A phenylalanine on an exposed strand, with helices lying alongside, marks this site on prefoldin subunit 2 from orb-weaver spiders (Araneidae). The structures are computed, and every verdict on binding comes from a prediction of the interface, not a measurement.

Target: MSSDNRNYSRQEVKKKFELLRQTQRQLYAEMANAEVQLSDYREVLWALKNSDPAAKCFYSQPGVLVQRTVEEIFPIVVLDKEKLENEIEKLRLRIEEKSREVEQFRATFNIQFLSEEQSQAI

Starting minibinder, 79 residues: SSEELLERLLEELKKLLEEIRENPDENETIILVLNVSDEEAIEEVLEIVREFLKKAPGYKVIVYFPGGPVIIIIKPKGQ

Co-folded model of the target and the binder:
Amino acid sequence: MSSDNRNYSRQEVKKKFELLRQTQRQLYAEMANAEVQLSDYREVLWALKNSDPAAKCFYSQPGVLVQRTVEEIFPIVVLDKEKLENEIEKLRLRIEEKSREVEQFRATFNIQFLSEEQSQAI
Amino acid sequence: SSEELLERLLEELKKLLEEIRENPDENETIILVLNVSDEEAIEEVLEIVREFLKKAPGYKVIVYFPGGPVIIIIKPKGQ
């Protein structure tokens, strides 16, 4: 909330609240997508764990496929999953922060809006 | 150029899939970890896989999109 001592108009408050809500929804969408990606990593790792450790894997490098084994690829996929888990934790924290901003703004809007309504009724 | 490198990778993929089709191994699981993230490149990979499945209906293919690589598991049906 701005430290500006002016009262916001109802239209300005509504627009700012809608923008905060839009950002919040975008963060939730990013989290939902990341959770799907994490589910994919879990399925891949389970499939690799139940595969022959010597089974053929082909790993791409620029312009070429390099043959590897499941045993060699497994830890690489684990590290990639861990990177995603770290990004999910960062997203969780951003969602918590944005949610507090939305609620704080909502509370201020109700207080300001109620005061304007009371003043007009008088 | 990155476009030339992508085209070579796609040709390598086509060659690999053709070798699999021509030399079937009833128990062979093959895993591909493809570092492609561009949507156009991913679509080209998927088209190549679709063409493979048309010619080799005895295989099933599972595609994962974990956000980094595209991971493709090819196995004979019945596994």
């Amino acid at each position: 909330m701005s430290s500006d001592n002016r009262n916001y108009s109802r239209q300005e408050v509504k627009k700012k609240f809608e923008l905060l809500r839009q950002t919040q929804r975008q963060l939730y969408a990013e989290m939902a997508n990341a959770e799907v990606q994490l589910s994919d990593y879990r399925e891949v790792l389970w499939a690799l764990k139940n595969s022959d450790p010597a089974a053929k894997c082909f790993y791409s490098q620029p312009g070429v496929l390099v043959q590897r084994t499941v045993e060699e690829i497994f830890p690489i996929v684990v590290l990639d999953k861990e990177k995603l888990e770290n990004e999910i934790e960062k997203l969780r924290l951003r969602i918590e922060e944005k949610s507090r901003e939305v609620e704080q703004f909502r509370a201020t809007f109700n207080i300001q809006f109620l005061s304007e309504e009371q003043s007009q009724a008088i | 150029s990155s476009e030339e490198l992508l085209e070579r990778l796609l040709e390598e993929l086509k060659k690999l899939l053709e070798e699999i089709r021509e030399n079937p191994d009833e128990n062979e699981t093959i895993i591909l970890v493809l570092n492609v993230s561009d949507e156009e490149a991913i679509e080209e990979v998927l088209e190549i896989v679709r063409e493979f499945l048309k010619k080799a209906p005895g295989y099933k293919v599972i595609v994962y999109f974990p956000g980094g690589p595209v991971i493709i598991i090819i196995k004979p049906k019945g596994q």

The binder's first strand pairs with target residues K56 to S60, including that phenylalanine, F58. Its first helix covers target P62 to L65, and its other strands face the target helix bearing Y41 and V44. Each round changes the binder, starting from the best design so far, and is compared with that design.

## Round 1

What does L9S+Y64K+G67N do? Binder L9 rests on target S60 and G63 to L65, Y64 meets target E43 and V44, and G67 grazes target Q37.

Result: A large predicted loss, with no reliable pose. Polar replacements probably strip away useful packing at 9 and 64.

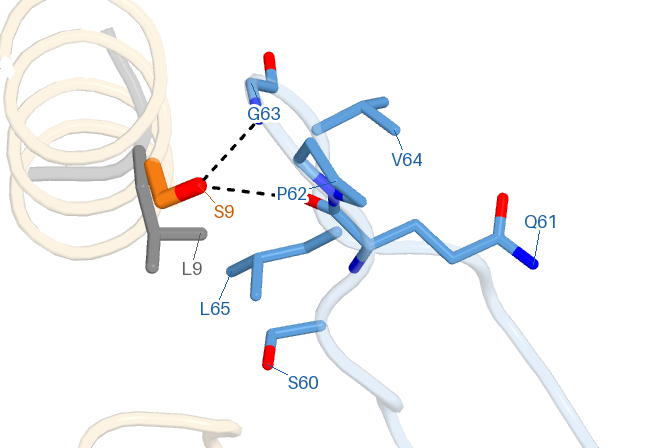
L9S beside target S60 to L65, with the old side chain gray, the new one orange and target residues blue. These views use one predicted model apiece and draw its polar contacts as dashes; the text follows the consensus of the predictions, so the two can differ.

## Round 2

How does E12L+N35H+P66V fare? Binder E12 touches target L65, N35 hydrogen-bonds to target S60, and P66 lies against target Y41.

Result: The modelled interface improves, and all three changes are carried forward. L12 adds target V64, H35 adds target Y59 while keeping the S60 bonds, and V66 adds target D40. Leucine plausibly suits its nonpolar neighbors better than glutamate, though no change is tested alone.

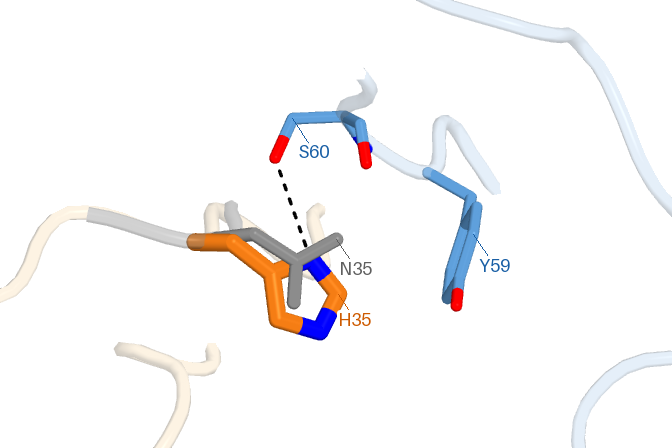
N35H with target Y59 and S60.

## Round 3

What follows from E28D+Y64F? The binder's loop residue E28 reaches target K56, while Y64 lies across target D40, E43 and V44.

Result: The pair is expected to reduce affinity sharply. The shorter D28 loses K56, and F64 leaves the acidic residues, touching target V44 and A47. Glutamate's reach and tyrosine's hydroxyl may both matter.

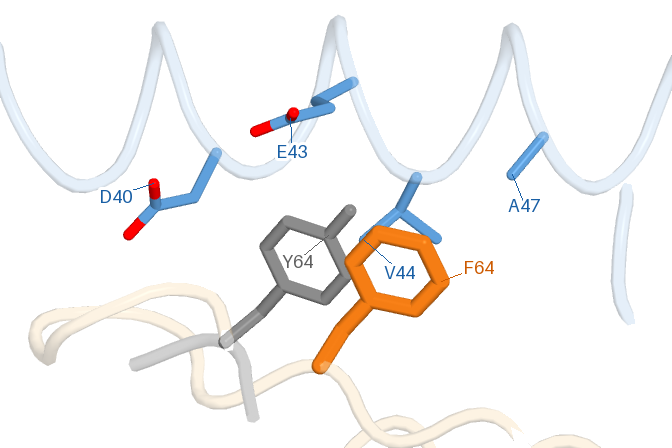
Y64F with target D40, E43, V44 and A47.

## Round 4

Does L32V+V33I+K54R matter? In the binder's first strand, L32 touches target F58, and V33 touches Y59 and pairs with the target backbone. Binder K54 has no lasting contact.

Result: The modelled interface holds level, and the changes are not kept. I33 adds target I73, but these conservative swaps preserve the strand pairing and apparently alter little.

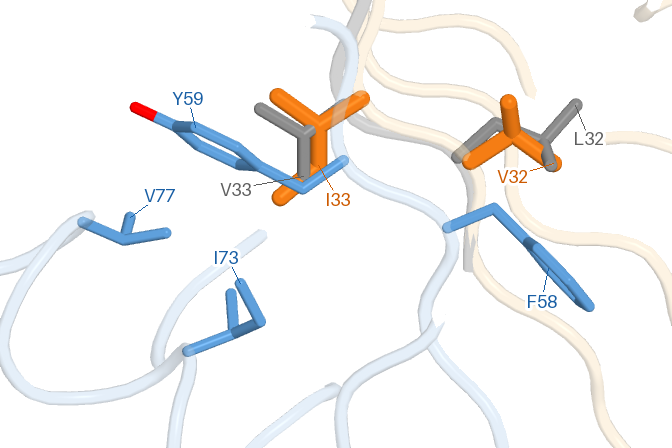
V33I+L32V with target F58, Y59, I73 and V77.

## Round 5

What about I31T+H35E+F65V? Binder I31 sits against target L48 and C57, H35 engages target Y59 and S60, and F65 skims target Q37 and D40.

Result: The modelled interface deteriorates badly. T31 loses L48 and the backbone bond to target K56, while E35 approaches target D80. Lost nonpolar packing and repulsion between acids are likely causes.

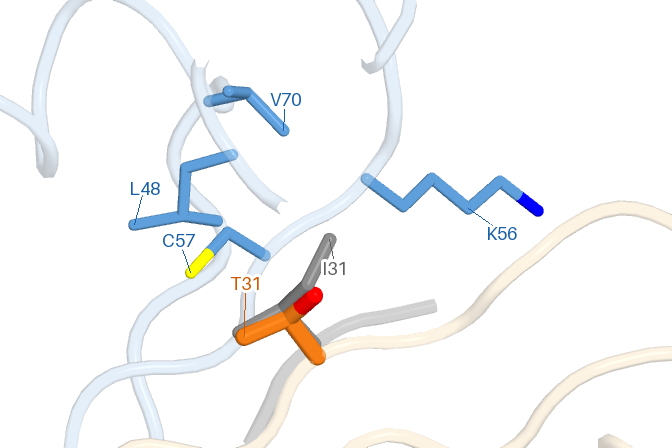
I31T with target L48, K56, C57 and V70.

## Round 6

How does L12G+T29V+V66W compare? Binder L12 covers target V64 and L65, T29 brushes target A55 and K56, and V66 meets target D40 and Y41.

Result: The predicted loss is large, and no dependable pose emerges. Glycine removes a side chain and may loosen the helix, while tryptophan may crowd position 66.

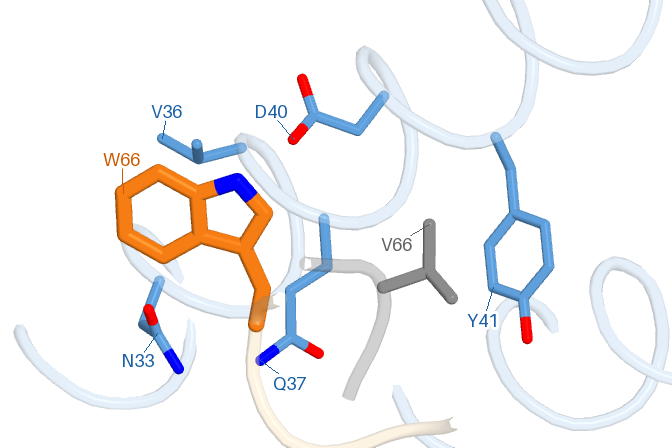
V66W laid onto the earlier pose, near target Q37, D40 and Y41.

## Round 7

What comes of L5A+L16F+L34F? Binder L5 touches target P62 and G63, L16 touches target F58, and L34 grazes target S60 and L65.

Result: This is expected to reduce affinity greatly. Both phenylalanines gain contacts, but A5 hardly reaches the target and binder L12 loses target V64. The bulky rings may displace the helix.

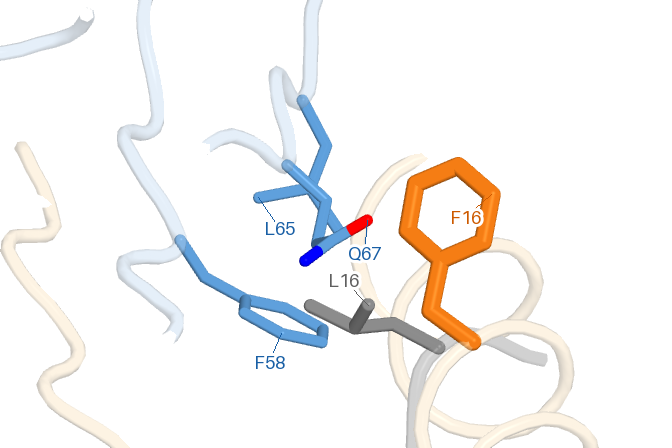
L16F with target F58, L65 and Q67, the old binder laid onto the new pose.

## Round 8

What does H35N+V66I bring? Binder H35 lies on target Y59 and bonds to S60, while V66 contacts target D40 and Y41.

Result: A large predicted loss. N35 keeps the S60 bonds but loses Y59, and I66 trades target Y41 for V44. Packing against the two tyrosines may therefore be valuable.

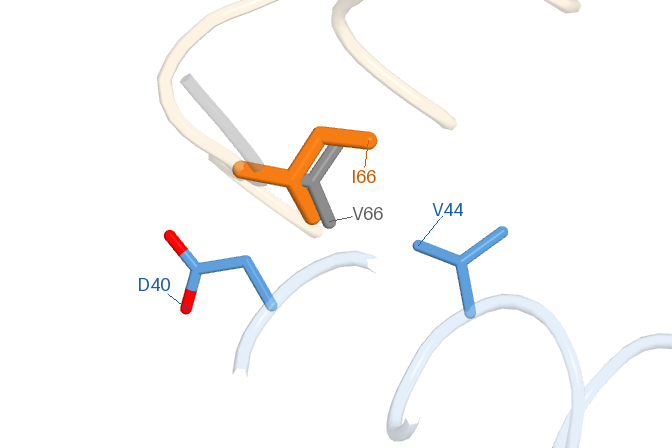
V66I with target D40 and V44, the old binder laid onto the new pose.

## Round 9

How does L5K+R8H+E26D perform? Binder L5 meets target P62 and G63, R8 meets G63, and E26 stays clear of the target.

Result: The modelled interface deteriorates. K5 and H8 keep those contacts, and binder H35 loses one bond to target S60. The contacts offer little explanation.

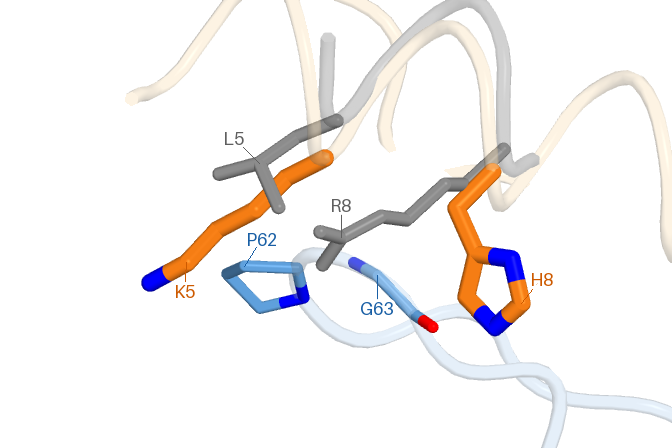
L5K+R8H with target P62 and G63.

## Round 10

What happens with L5Q+Y64D? Binder L5 rests on the target's P62 and G63, and Y64 on its D40, E43 and V44.

Result: Predicted affinity falls steeply, with no trustworthy pose. Aspartate would remove the ring and place a negative charge beside two target acids.

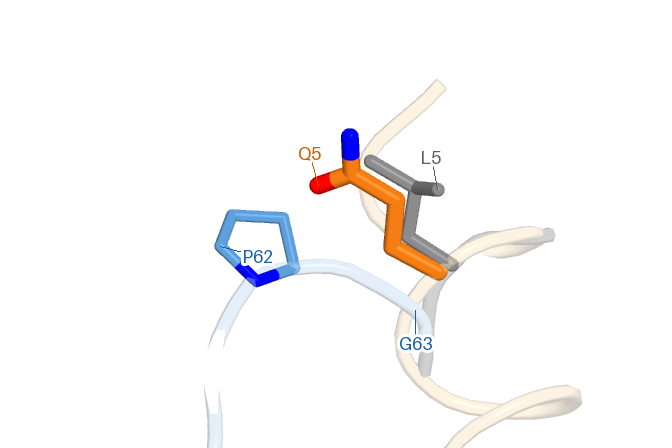
L5Q laid onto the earlier pose, beside target P62 and G63.

## Round 11

Where does L16F+P69K+I71L lead? Binder L16 touches target F58. In the third strand, P69 skims target Y41 and D80, and I71 touches target V44.

Result: To a large predicted loss and no settled pose. L16F also features in round 7's loss, making it a suspect, but the cause is unresolved.

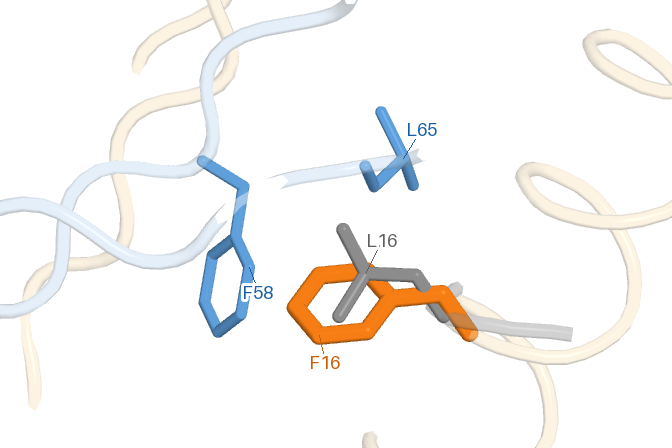
L16F with target F58 and L65.

## Round 12

What is the effect of I31F+L32V? Binder I31 contacts target L48 and C57, and L32 contacts target F58.

Result: The pair is expected to enhance affinity and is carried forward. F31 keeps its backbone bonds and extends to target A47, S51 and V70, and binder Y64 gains a hydrogen bond to target E43. V32 still touches only F58, so the ring filling a largely nonpolar pocket is the likelier reason.

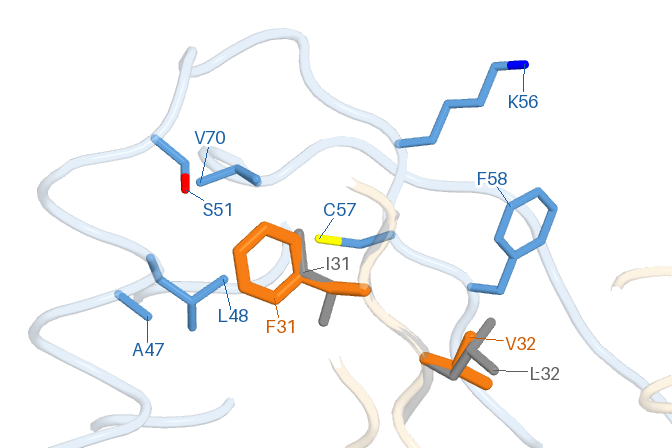
I31F+L32V with target A47, L48, S51, K56 to F58 and V70.

## Round 13

How does R8L+L9F+L12P+V66I turn out? Binder R8, L9 and L12 together cover target S60 and G63 to L65, while V66 meets target D40 and Y41.

Result: The modelled interface deteriorates severely. The helix contacts shift and binder L5 loses target P62 and G63, while I66 keeps valine's partners. Proline probably distorts the helix.

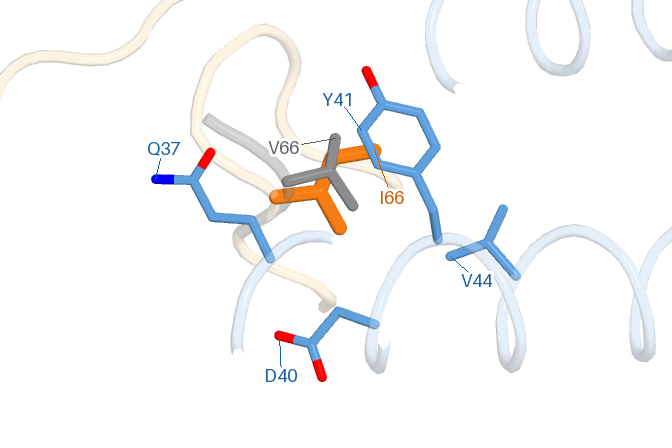
V66I with target Q37, D40, Y41 and V44.

## Round 14

What about I30K+F31W+V32M+L34S? Binder I30 and V32 touch target F58, F31 occupies the pocket by target L48, and L34 brushes target S60 and L65.

Result: A heavy predicted loss, with no credible pose. Tryptophan may overfill the pocket, and the polar replacements may unsettle the pairing strand.

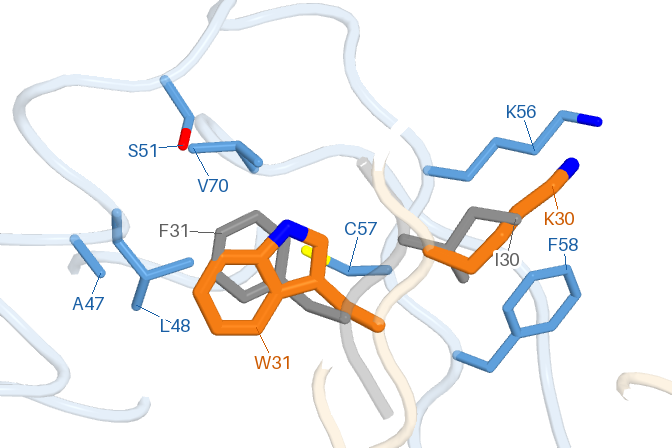
F31W+I30K laid onto the earlier pose, near target L48, C57, F58 and V70.

## Round 15

What does L12W+F65H do? Binder L12 lies on target V64 and L65, and F65 grazes target Q37 and D40.

Result: It is expected to reduce affinity. W12 keeps both contacts and adds a bond to the target G63 backbone, while H65 stays marginal. The contacts do not account for the loss.

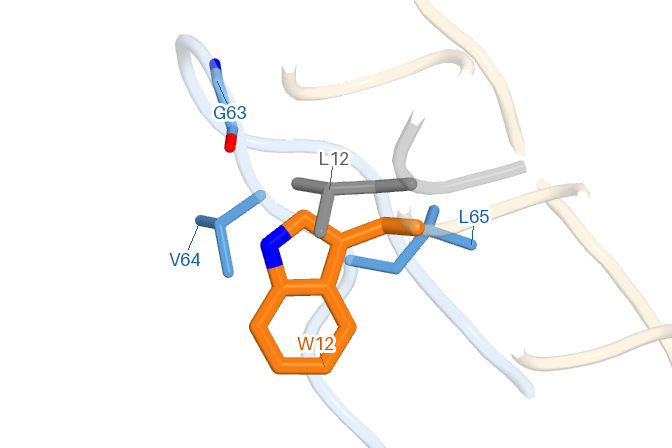
L12W with target G63, V64 and L65.

## Round 16

How does L5R+F31G+I71F fare? Binder L5 touches target P62 and G63, F31 fills the pocket by target L48, and I71 touches target V44.

Result: The modelled interface deteriorates. R5 loses G63 and F71 adds target V77. G31 keeps its backbone bonds but empties the pocket, a likely cost.

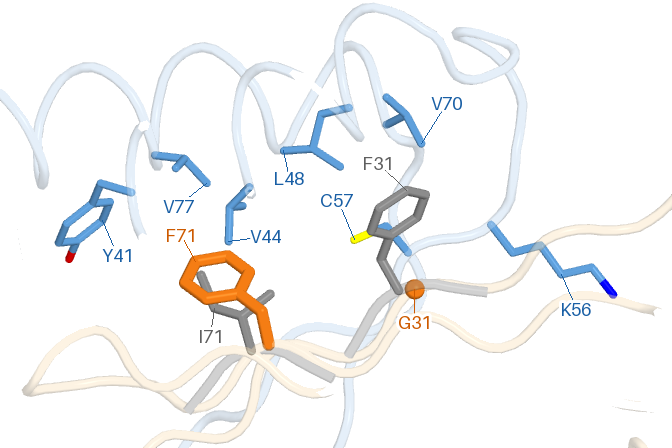
F31G+I71F with target Y41, V44, L48, C57, V70 and V77.

## Round 17

What follows from L5E+F65V? Binder L5 covers target P62 and G63, whereas F65 only skims target Q37 and D40.

Result: A predicted loss. E5 nearly loses touch with the target, and V65 remains peripheral. This spot probably suits leucine better than a charged side chain.

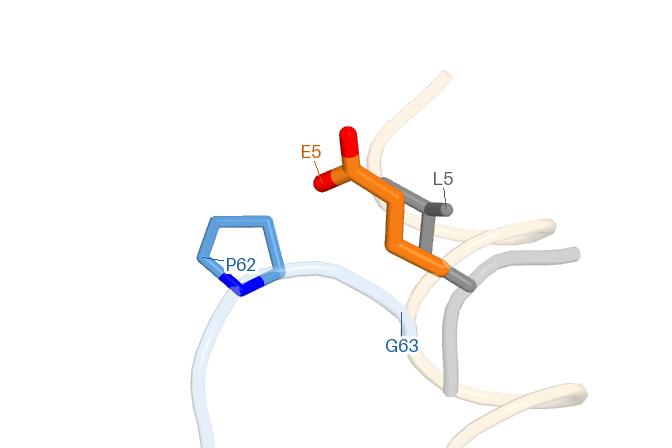
L5E with target P62 and G63.

## Round 18

How does E28P+F65W+V66P+P69L compare? Binder E28 forms a salt bridge with target K56, V66 meets target D40 and Y41, and F65 and P69 make glancing contacts.

Result: Affinity is expected to drop markedly. P28 loses K56, P66 trades target D40 for Q37, and L69 settles on Y41. The missing salt bridge may contribute.

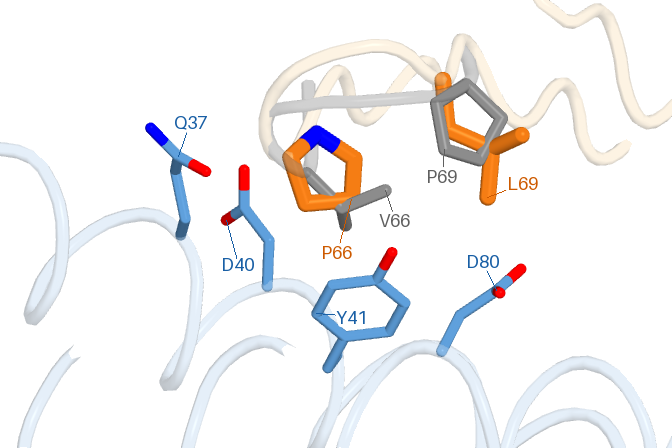
V66P+P69L with target Q37, D40, Y41 and D80.

## Round 19

What comes of R8Q+N23H+V33I+P69K? Binder R8 touches target G63, N23 has no lasting contact, V33 pairs with the target strand, and P69 grazes target Y41.

Result: A predicted gain, and all four changes are kept. Q8 hydrogen-bonds to the backbone of target G63 and L65. K69 bonds to Y41 and forms a salt bridge with target D80. These polar links are plausible causes, since H23 and I33 add no contacts, although P69K was also part of round 11's loss.

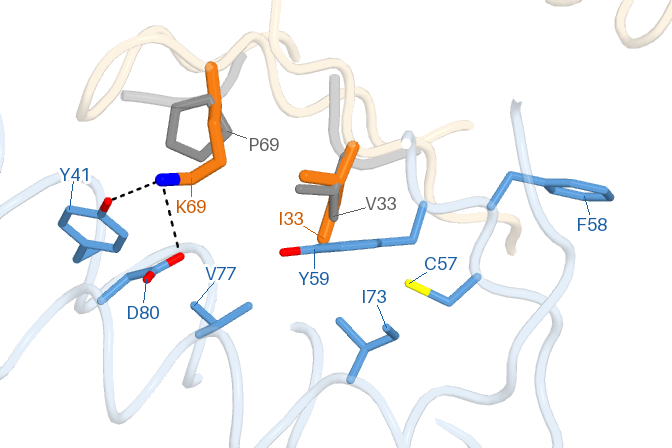
V33I+P69K with target Y41, C57 to Y59, I73, V77 and D80.

## What this target wants

The best design combines rounds 2, 12 and 19. Its modelled interface is confident and far better than the starting one.

Final sequence: SSEELLEQLLELLKKLLEEIREHPDENETIFVILHVSDEEAIEEVLEIVREFLKKAPGYKVIVYFVGGKVIIIIKPKGQ

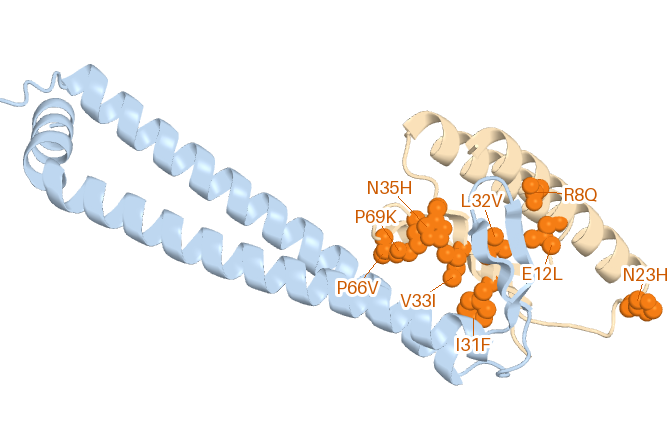
The final complex, with the target pale blue, the binder pale orange and side chains that differ from the start as orange spheres.

Because changes came in groups, individual preferences remain inferences. The predictions favor a binder strand paired with target K56 to S60, with phenylalanine at 31 in the pocket by target L48, aliphatic residues at 30, 32 and 33 against target F58 and Y59, and histidine at 35 by Y59 and S60. In the binder helix they favor leucine at 5 and 12, and glutamine at 8 to bond with the target backbone.

Along the target's helices, they favor binder Y64 by target E43 and V44, and a compact V66 by target Y41. Two salt bridges flank the site, from binder E28 to target K56 and from binder K69 to target D80.

They disfavor acids at binder positions 35 and 64, glycine or proline at 12, small side chains or tryptophan at 31, and added bulk at 16 or 66.